Binder design against an SCP domain-containing protein

The target is an SCP domain-containing protein from Lymnaea stagnalis, or possibly one domain of it.

Target sequence: MHYYAALVLIVITGLTTAALPDQAKKMFLSKHNKARDVAHVPHLAWSAALETYARNWGHKCLWKHSKGPYGENIYSSSHKTNELETLARSATDMWLAEKPRGIHYVNMVRKAYKHVGCAIVHCSNAHLNNFVICDYSG

Starting minibinder sequence: MKIPINFGGEEIEIESDSIEKPIKKPEKNAPVVKQEVELEGETEEEKKENAKERIKAYLKVLKKKGVKQAVFVTTDLNTGEESEVYVKL

Structure prediction before any mutation:
């Protein structure tokens, strides 16, 4: 009498990782590009590659910079929420408050940068329930 | 109101009208916003003054948004030591 083992199901967990909803992406872009209008520099364009980079870094759930080849701003808050547009607004408002000399503001308006990509990752660590990362390139 | 910050083993004080009181640690289970504060400047006095200015600007934004507690993380550039400053707004 013979019988066979069932095939192993492969669960692709990477499919649960989603790009930012349009409203959060637009909030990040609007805050940057309004500040760039005031600073008299060209607008940033969104980069899906930088968004993916920021998301991959954010999933490590470490309060640290990635130390890659990009400019980078980070922010976090600990309250439970999935209102991603509001998180994008809060992070960018915080960075803009550093005007005119703070590095997070400088990254937002640096003339040499042409692209931005951001991610919001929900971590289980204390204070990283909403981990926000933006990366910048020329 | 005075907010102590650790710079290279020295405590400095920042005044802000935006906080109700400093706290030594967050209230249990209360929401907290966290933002790094890079210490910019060529001299220690410049780094201290720039950090004070940035933290004051952060407190205004957080209070306007109704945030009740915040933590600021500074890094001593000489030793790599991190300090956390907690405030109630």
């Amino acid at each position: 009498m013979h019988y066979y083992a069932a095939l192993v199901l492969i669960v692709i967990t990477g499919l649960t990782t989603a790009a930012l909803p349009d409203q959060a992406k637009k909030m990040f872009l609007s805050k940057h590009n309004k500040a760039r209008d005031v600073a008299h520099v060209p607008h940033l364009a969104w980069s899906a590659a930088l968004e993916t980079y920021a998301r991959n870094w954010g999933h490590k759930c470490l309060w640290k910079h990635s130390k890659g080849p990009y400019g980078e701003n980070i922010y976090s808050s600990s309250h439970k929420t999935n209102e991603l547009e509001t998180l994008a607004r809060s992070a960018t408002d915080m960075w803009l408050a550093e005007k005119p000399r703070g590095i997070h503001y400088v990254n937002m308006v640096r003339k040499a940068y042409k692209h931005v990509g951001c991610a919001i990752v929900h971590c289980s660590n204390a204070h990283l329930n909403n981990f926000v990362i933006c990366d910048y390139s020329g | 109101m005075k907010i102590p910050i650790n710079f290279g083993g020295e405590e400095i004080e920042i005044e802000s009208d935006s906080i109700e009181k400093p706290i030594k640690k967050p209230e249990k289970n209360a929401p907290v916003v966290k933002q790094e504060v890079e210490l910019e400047g060529e001299t220690e006095e410049e780094k201290k003054e720039n950090a004070k200015e940035r933290i004051k600007a952060y407190l205004k934004v957080l209070k306007k948004k109704g945030v009740k507690q915040a933590v600021f993380v500074t890094t001593d550039l000489n030793t790599g030591e991190e300090s956390e400053v907690y405030v109630k707004l």

All structures and outcomes described here are computed, and none has been measured.

The first round makes p.Lys34Tyr + p.Gln35Lys + p.Tyr58Met in the binder, and the variant ranks far worse than the starting design. In that parent, strand residue Lys34 lies against target Trp63 and pairs its backbone with target Ser76. Gln35 hydrogen-bonds to the target's Trp95 and Ile74 backbone, and helical Tyr58 to target Glu98. The variant cannot be placed reliably. Losing those side-chain bonds may matter, but no replacement can be singled out.

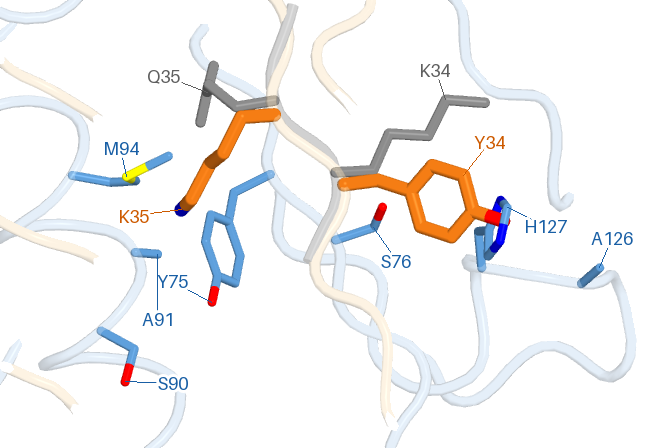
Binder p.Lys34Tyr + p.Gln35Lys laid onto the parent's pose near target Tyr75, Ser76 and Met94, with old side chains gray, new ones orange and target residues blue. Here and below, any dashes link polar atoms that lie close in one sampled model; the description keeps to bonds found in a majority of the models.

With p.Arg54Phe, the design ranks far lower and has no dependable binding mode. The binder's helical Arg54 rests against target Glu98, so losing a positive charge beside an acid may hurt in this parent.

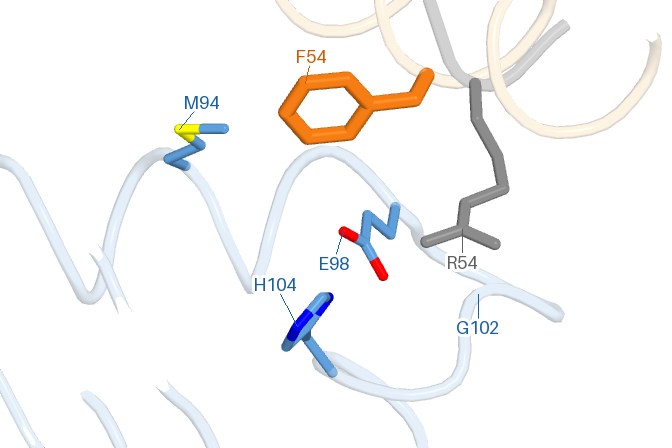
Binder p.Arg54Phe with target Met94, Glu98, Gly102 and His104.

The replacement p.Phe72Leu gives a much poorer predicted binder, with no trustworthy placement. The binder's strand residue Phe72 makes no lasting contact with the target, so the contacts offer no explanation. Its ring may support the binder's own fold.

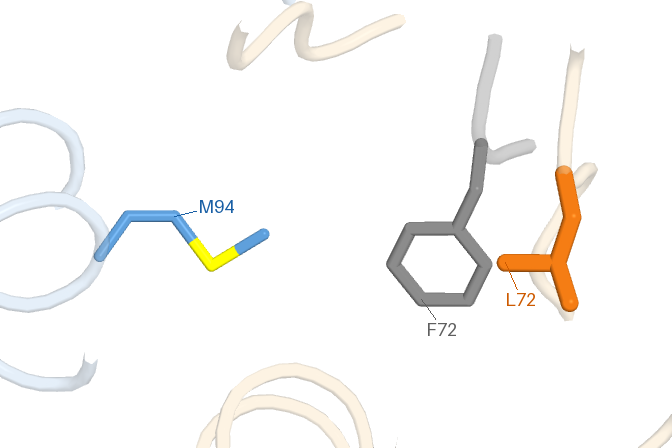
Binder p.Phe72Leu laid onto the parent's pose, with target Met94.

Next comes p.Glu38Leu, which ranks better and becomes the parent. Both side chains lie against target Ile103 from the binder's interface strand, and leucine plausibly suits that greasy neighbor better than a carboxylate does. The gain comes even though binder Val61 loses touch with target Asp93.

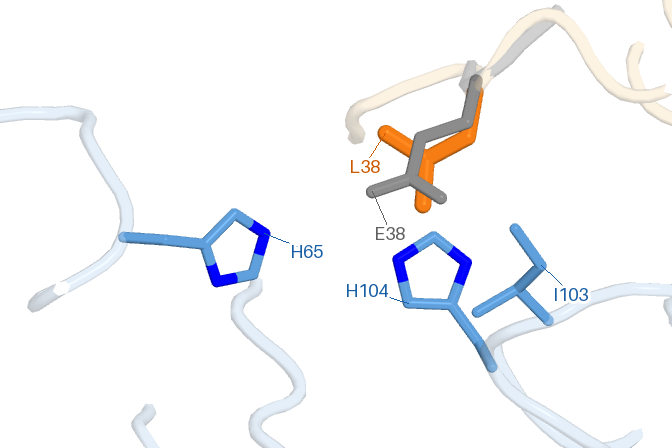
Binder p.Glu38Leu with target His65, Ile103 and His104.

On this new parent, p.Arg54Gln ranks worse. Binder Arg54 now reaches both Glu98 and Gly102 of the target, whereas glutamine reaches only Glu98. The shorter side chain probably covers this patch less well, and a new contact between binder Glu36 and target Trp63 does not compensate.

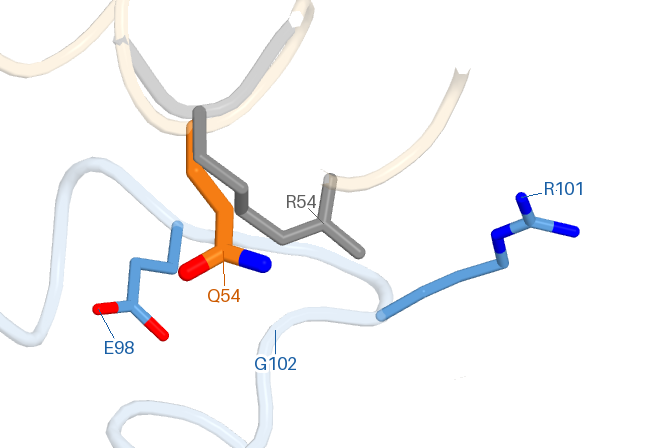
Binder p.Arg54Gln with target Glu98, Arg101 and Gly102.

The combination p.Lys34Asn + p.Leu62Glu + p.Val73Trp ranks far lower. In the parent, Lys34 and Val73 both meet target Trp63, Lys34 also hydrogen-bonds to the backbone of target Ala126, and helical Leu62 sits against target Met94. No credible complex emerges for the variant. A shortened side chain, a charge beside methionine or a crowding indole could each be responsible.

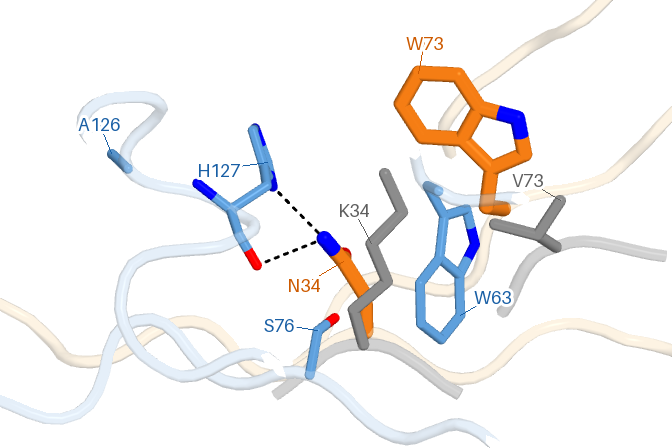
Binder p.Lys34Asn + p.Val73Trp with target Trp63, Ser76, Ala126 and His127.

On its own, p.Val33Asn yields a far poorer predicted binder whose position on the target is uncertain. Binder Val33 leans on target Tyr75, between residues that pair with the target's backbone. Asparagine is polar and less suited to a strand, so it may undermine both the ring contact and the pairing.

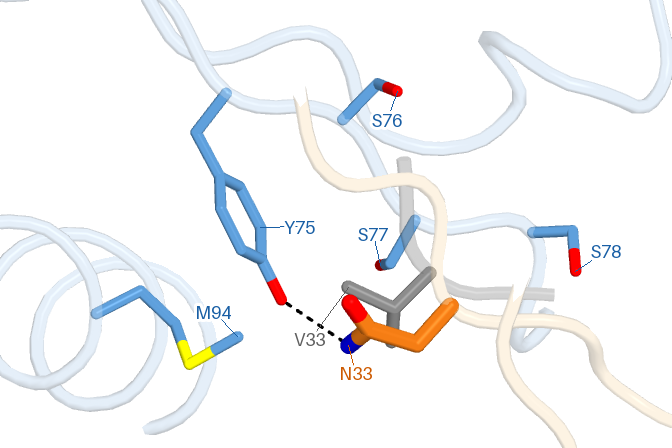
Binder p.Val33Asn with target Tyr75, Ser76, Ser77, Ser78 and Met94.

With p.Lys34His + p.Leu77Tyr, the design ranks lower. Histidine keeps the lysine's contacts with target Trp63 and Ser76 and adds target His127, but gives up the hydrogen bond to the target's Ala126 backbone. Binder Val32 loses target His127, while binder Arg54 gains a salt bridge to target Glu98. Binder loop position 77 has no persistent target contact either way. The changes around position 34 are a plausible cause, though not an isolated one.

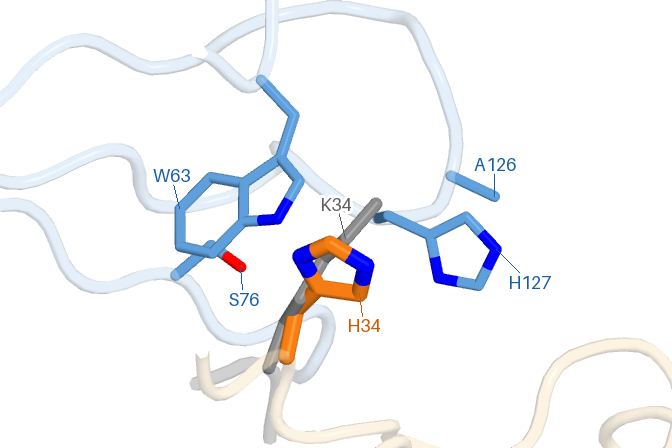
Binder p.Lys34His with target Trp63, Ser76, Ala126 and His127.

The pair p.Glu36Ala + p.Leu62Gln ranks much worse, leaving the modelled complex unresolved. The parent's strand residue Glu36 hydrogen-bonds to target His65 and His104 and touches target Ile74. Alanine cannot make those bonds, and glutamine puts a polar group where Leu62 met target Met94. Either loss could account for the result.

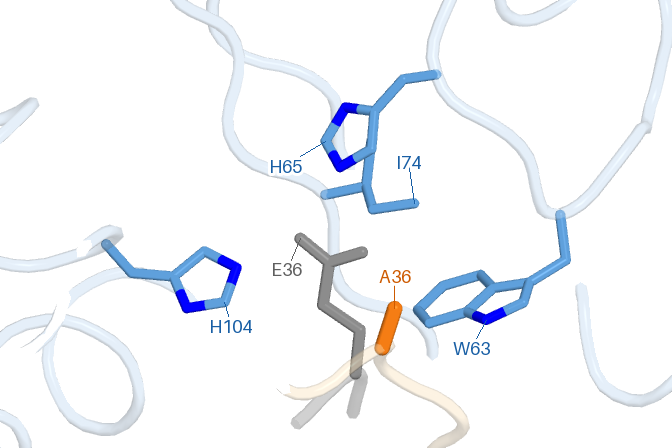
Binder p.Glu36Ala laid onto the parent's pose, with target Trp63, His65, Ile74 and His104.

The round with p.Arg54Phe + p.Lys65Glu ranks higher, and both replacements are carried forward. Phenylalanine covers target Glu98 and Gly102 as arginine did. Helical position 65 trades a salt bridge with target Asp93 for a hydrogen bond to target Ser90, despite bringing two acids close together. Binder Val61 regains target Asp93, and binder Val73 loses target Trp63. Since Phe54 fared badly on the starting design, its effect seems to depend on Leu38, Glu65 or both, and a positive charge there is not indispensable.

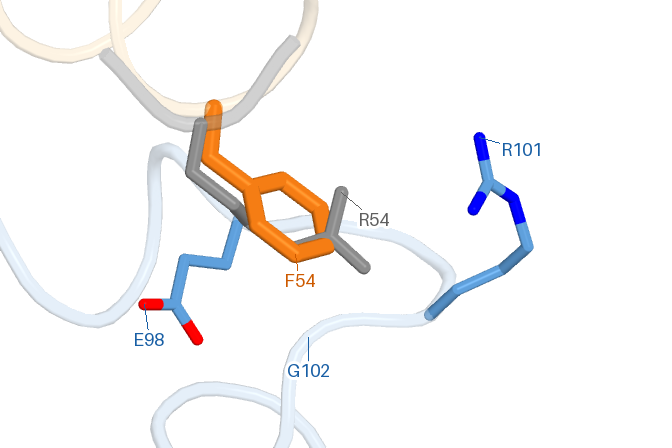
Binder p.Arg54Phe with target Glu98, Arg101 and Gly102.

The single replacement p.Tyr58His makes a better predicted binder and is kept. Like tyrosine, histidine nestles against target Met94 and Glu98 and hydrogen-bonds to Glu98, but it also bonds to the Met94 backbone. The smaller ring appears to position its polar atoms better for this part of the target's helix. Binder Val73 also recovers its contact with target Trp63.

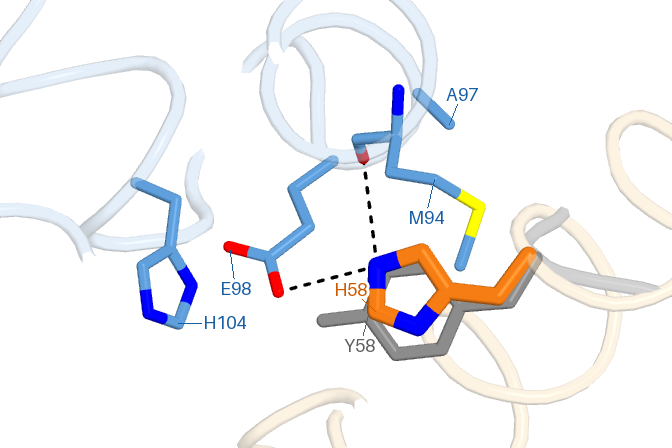
Binder p.Tyr58His with target Met94, Ala97, Glu98 and His104.

After p.Val73Ala, the design ranks about the same, so valine stays. Alanine still reaches target Trp63 from its strand, although binder Lys34 no longer presses against target Ser76. Valine's extra bulk seems to contribute little.

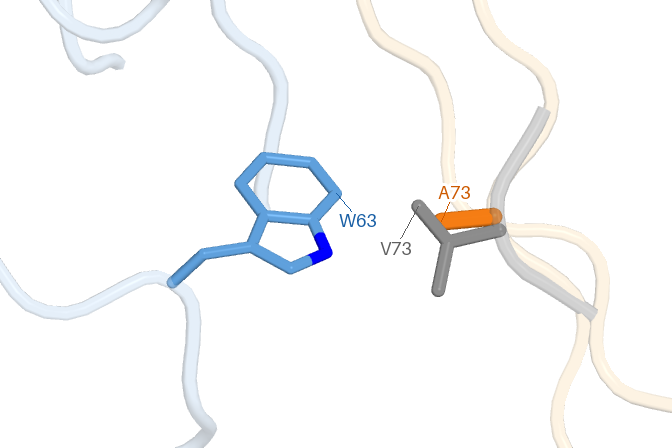
Binder p.Val73Ala with target Trp63.

The replacement p.Glu53Val leaves the ranking essentially unchanged and is not kept. The binder's helical Glu53 forms a salt bridge with target Arg101, which valine merely grazes. That bridge seems to be worth little, as is common for ion pairs that compete with water.

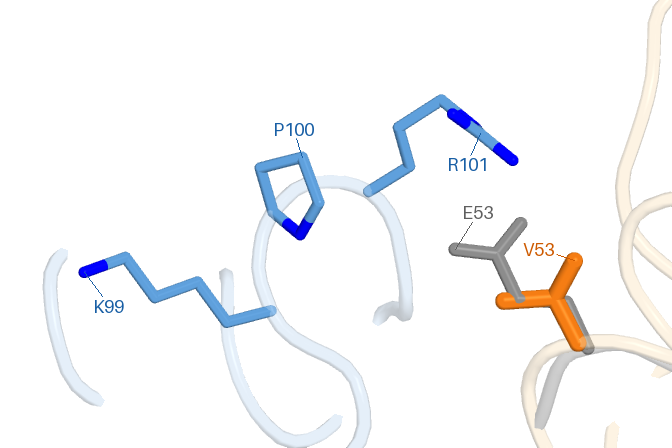
Binder p.Glu53Val with target Lys99, Pro100 and Arg101.

Together, p.Ala30Glu + p.Val71Ile rank better and form the new parent. Binder loop position 30 only brushes target Ser78 with either side chain. On the strand, the longer Ile71 settles against target His127, which valine hardly reached. That is the visible gain, but neither replacement is tested alone.

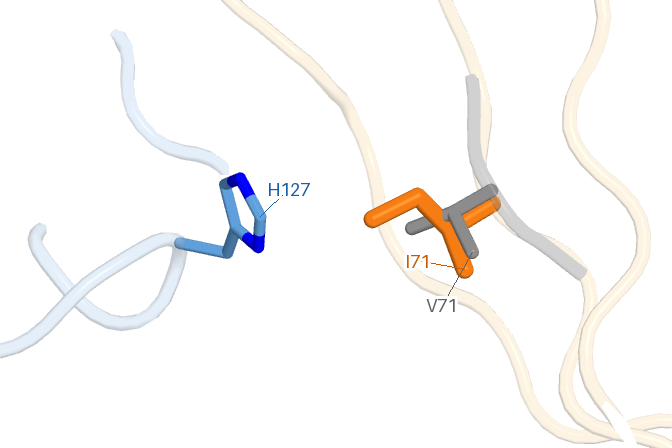
Binder p.Val71Ile with target His127.

Introducing p.Lys34Pro + p.His58Lys gives a far poorer predicted binder with no convincing placement. Proline lacks the amide hydrogen used in strand pairing, and binder position 34 pairs with target Ser76. Lysine replaces the compact ring that bonded to target Met94 and Glu98 with a long, flexible chain. Either could be damaging.

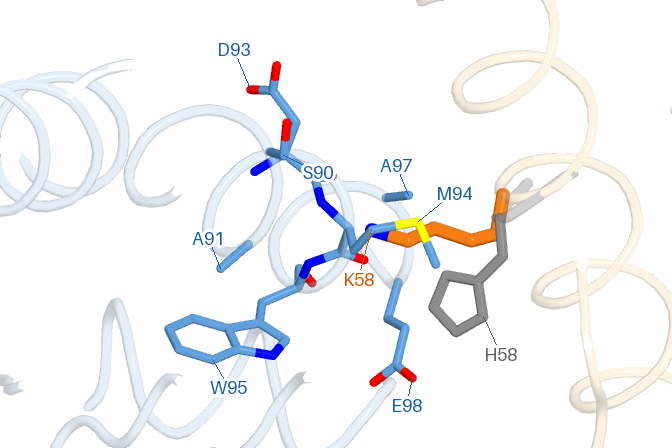
Binder p.His58Lys laid onto the parent's pose, with target Asp93, Met94, Trp95, Ala97 and Glu98.

With p.Glu44Met + p.Lys56Asn + p.Lys64Glu, the design ranks higher, and all three are retained. None of these helical positions holds a contact with the target before or after. Elsewhere, binder Glu36 gains target Ile74 and binder Leu38 gains target His104. The effect is presumably indirect, perhaps through the helix's seating or the binder's net charge.

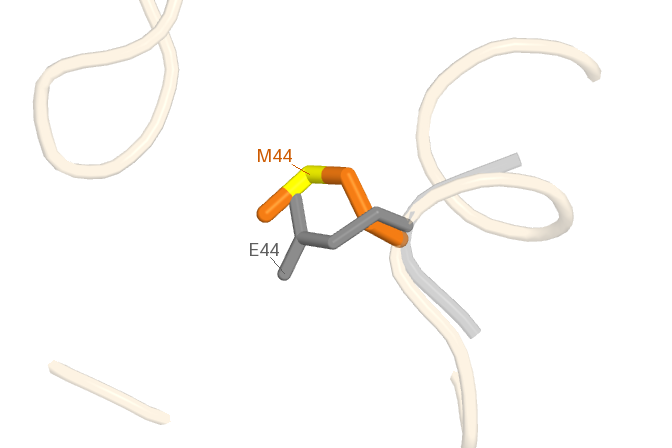
Binder p.Glu44Met, with no target residue near enough to be drawn.

The variant p.Glu40Met + p.Ile71Asn ranks level with the parent, which stays. Loop residue Met40 lies against target Ile103, which glutamate only skimmed, while Asn71 lets go of target His127. Binder Tyr86 picks up that histidine and binder Lys34 gains target Ser76, but binder Glu36 loses target Ile74. These changes may cancel, or each may matter little.

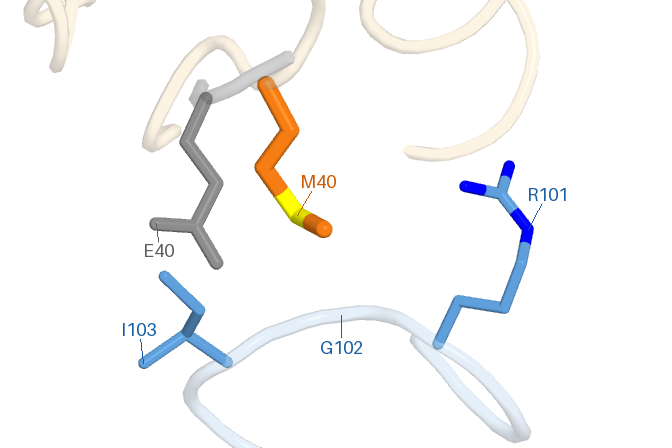
Binder p.Glu40Met with target Arg101, Gly102 and Ile103.

The best design overall carries p.Ala30Glu + p.Glu38Leu + p.Glu44Met + p.Arg54Phe + p.Lys56Asn + p.Tyr58His + p.Lys64Glu + p.Lys65Glu + p.Val71Ile. It ranks far better than the start, and its interface is predicted with confidence.

Final sequence: MKIPINFGGEEIEIESDSIEKPIKKPEKNEPVVKQEVLLEGETMEEKKENAKEFINAHLKVLKEEGVKQAIFVTTDLNTGEESEVYVKL

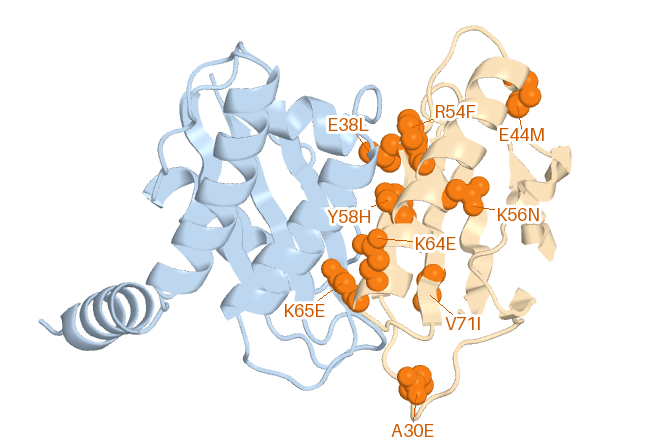
The whole final complex, with the target pale blue, the binder pale orange and side chains that differ from the start as orange spheres.

For this target, the predictions favor a binder that pairs a strand with the target's backbone at Ser76 and Ser78 and lays a helix along target residues 90 to 102. On the strand, they favor valine at 33 against target Tyr75, an acid at 36 for target His65 and His104, and leucine at 38 against target Ile103. Lysine at 34, beside target Trp63, is best kept, although its substitutes only ever come with other replacements.

On the binder's helix, the predictions favor histidine at 58, bonding to target Met94 and Glu98, with nonpolar Leu62 also on Met94. Position 54 does best with a large side chain spanning target Glu98 and Gly102, and phenylalanine succeeds there only alongside Leu38 and Glu65. Binder Ile71 against target His127 may help, while positions 53 and 73 tolerate smaller nonpolar residues.

The predictions argue against asparagine at binder position 33, glutamine at 54 and leucine in place of Phe72, even though that residue has no lasting target contact. On the weaker evidence of combined replacements, they also disfavor proline in the paired strand, alanine at 36, a flexible chain at 58 and polar residues at 62.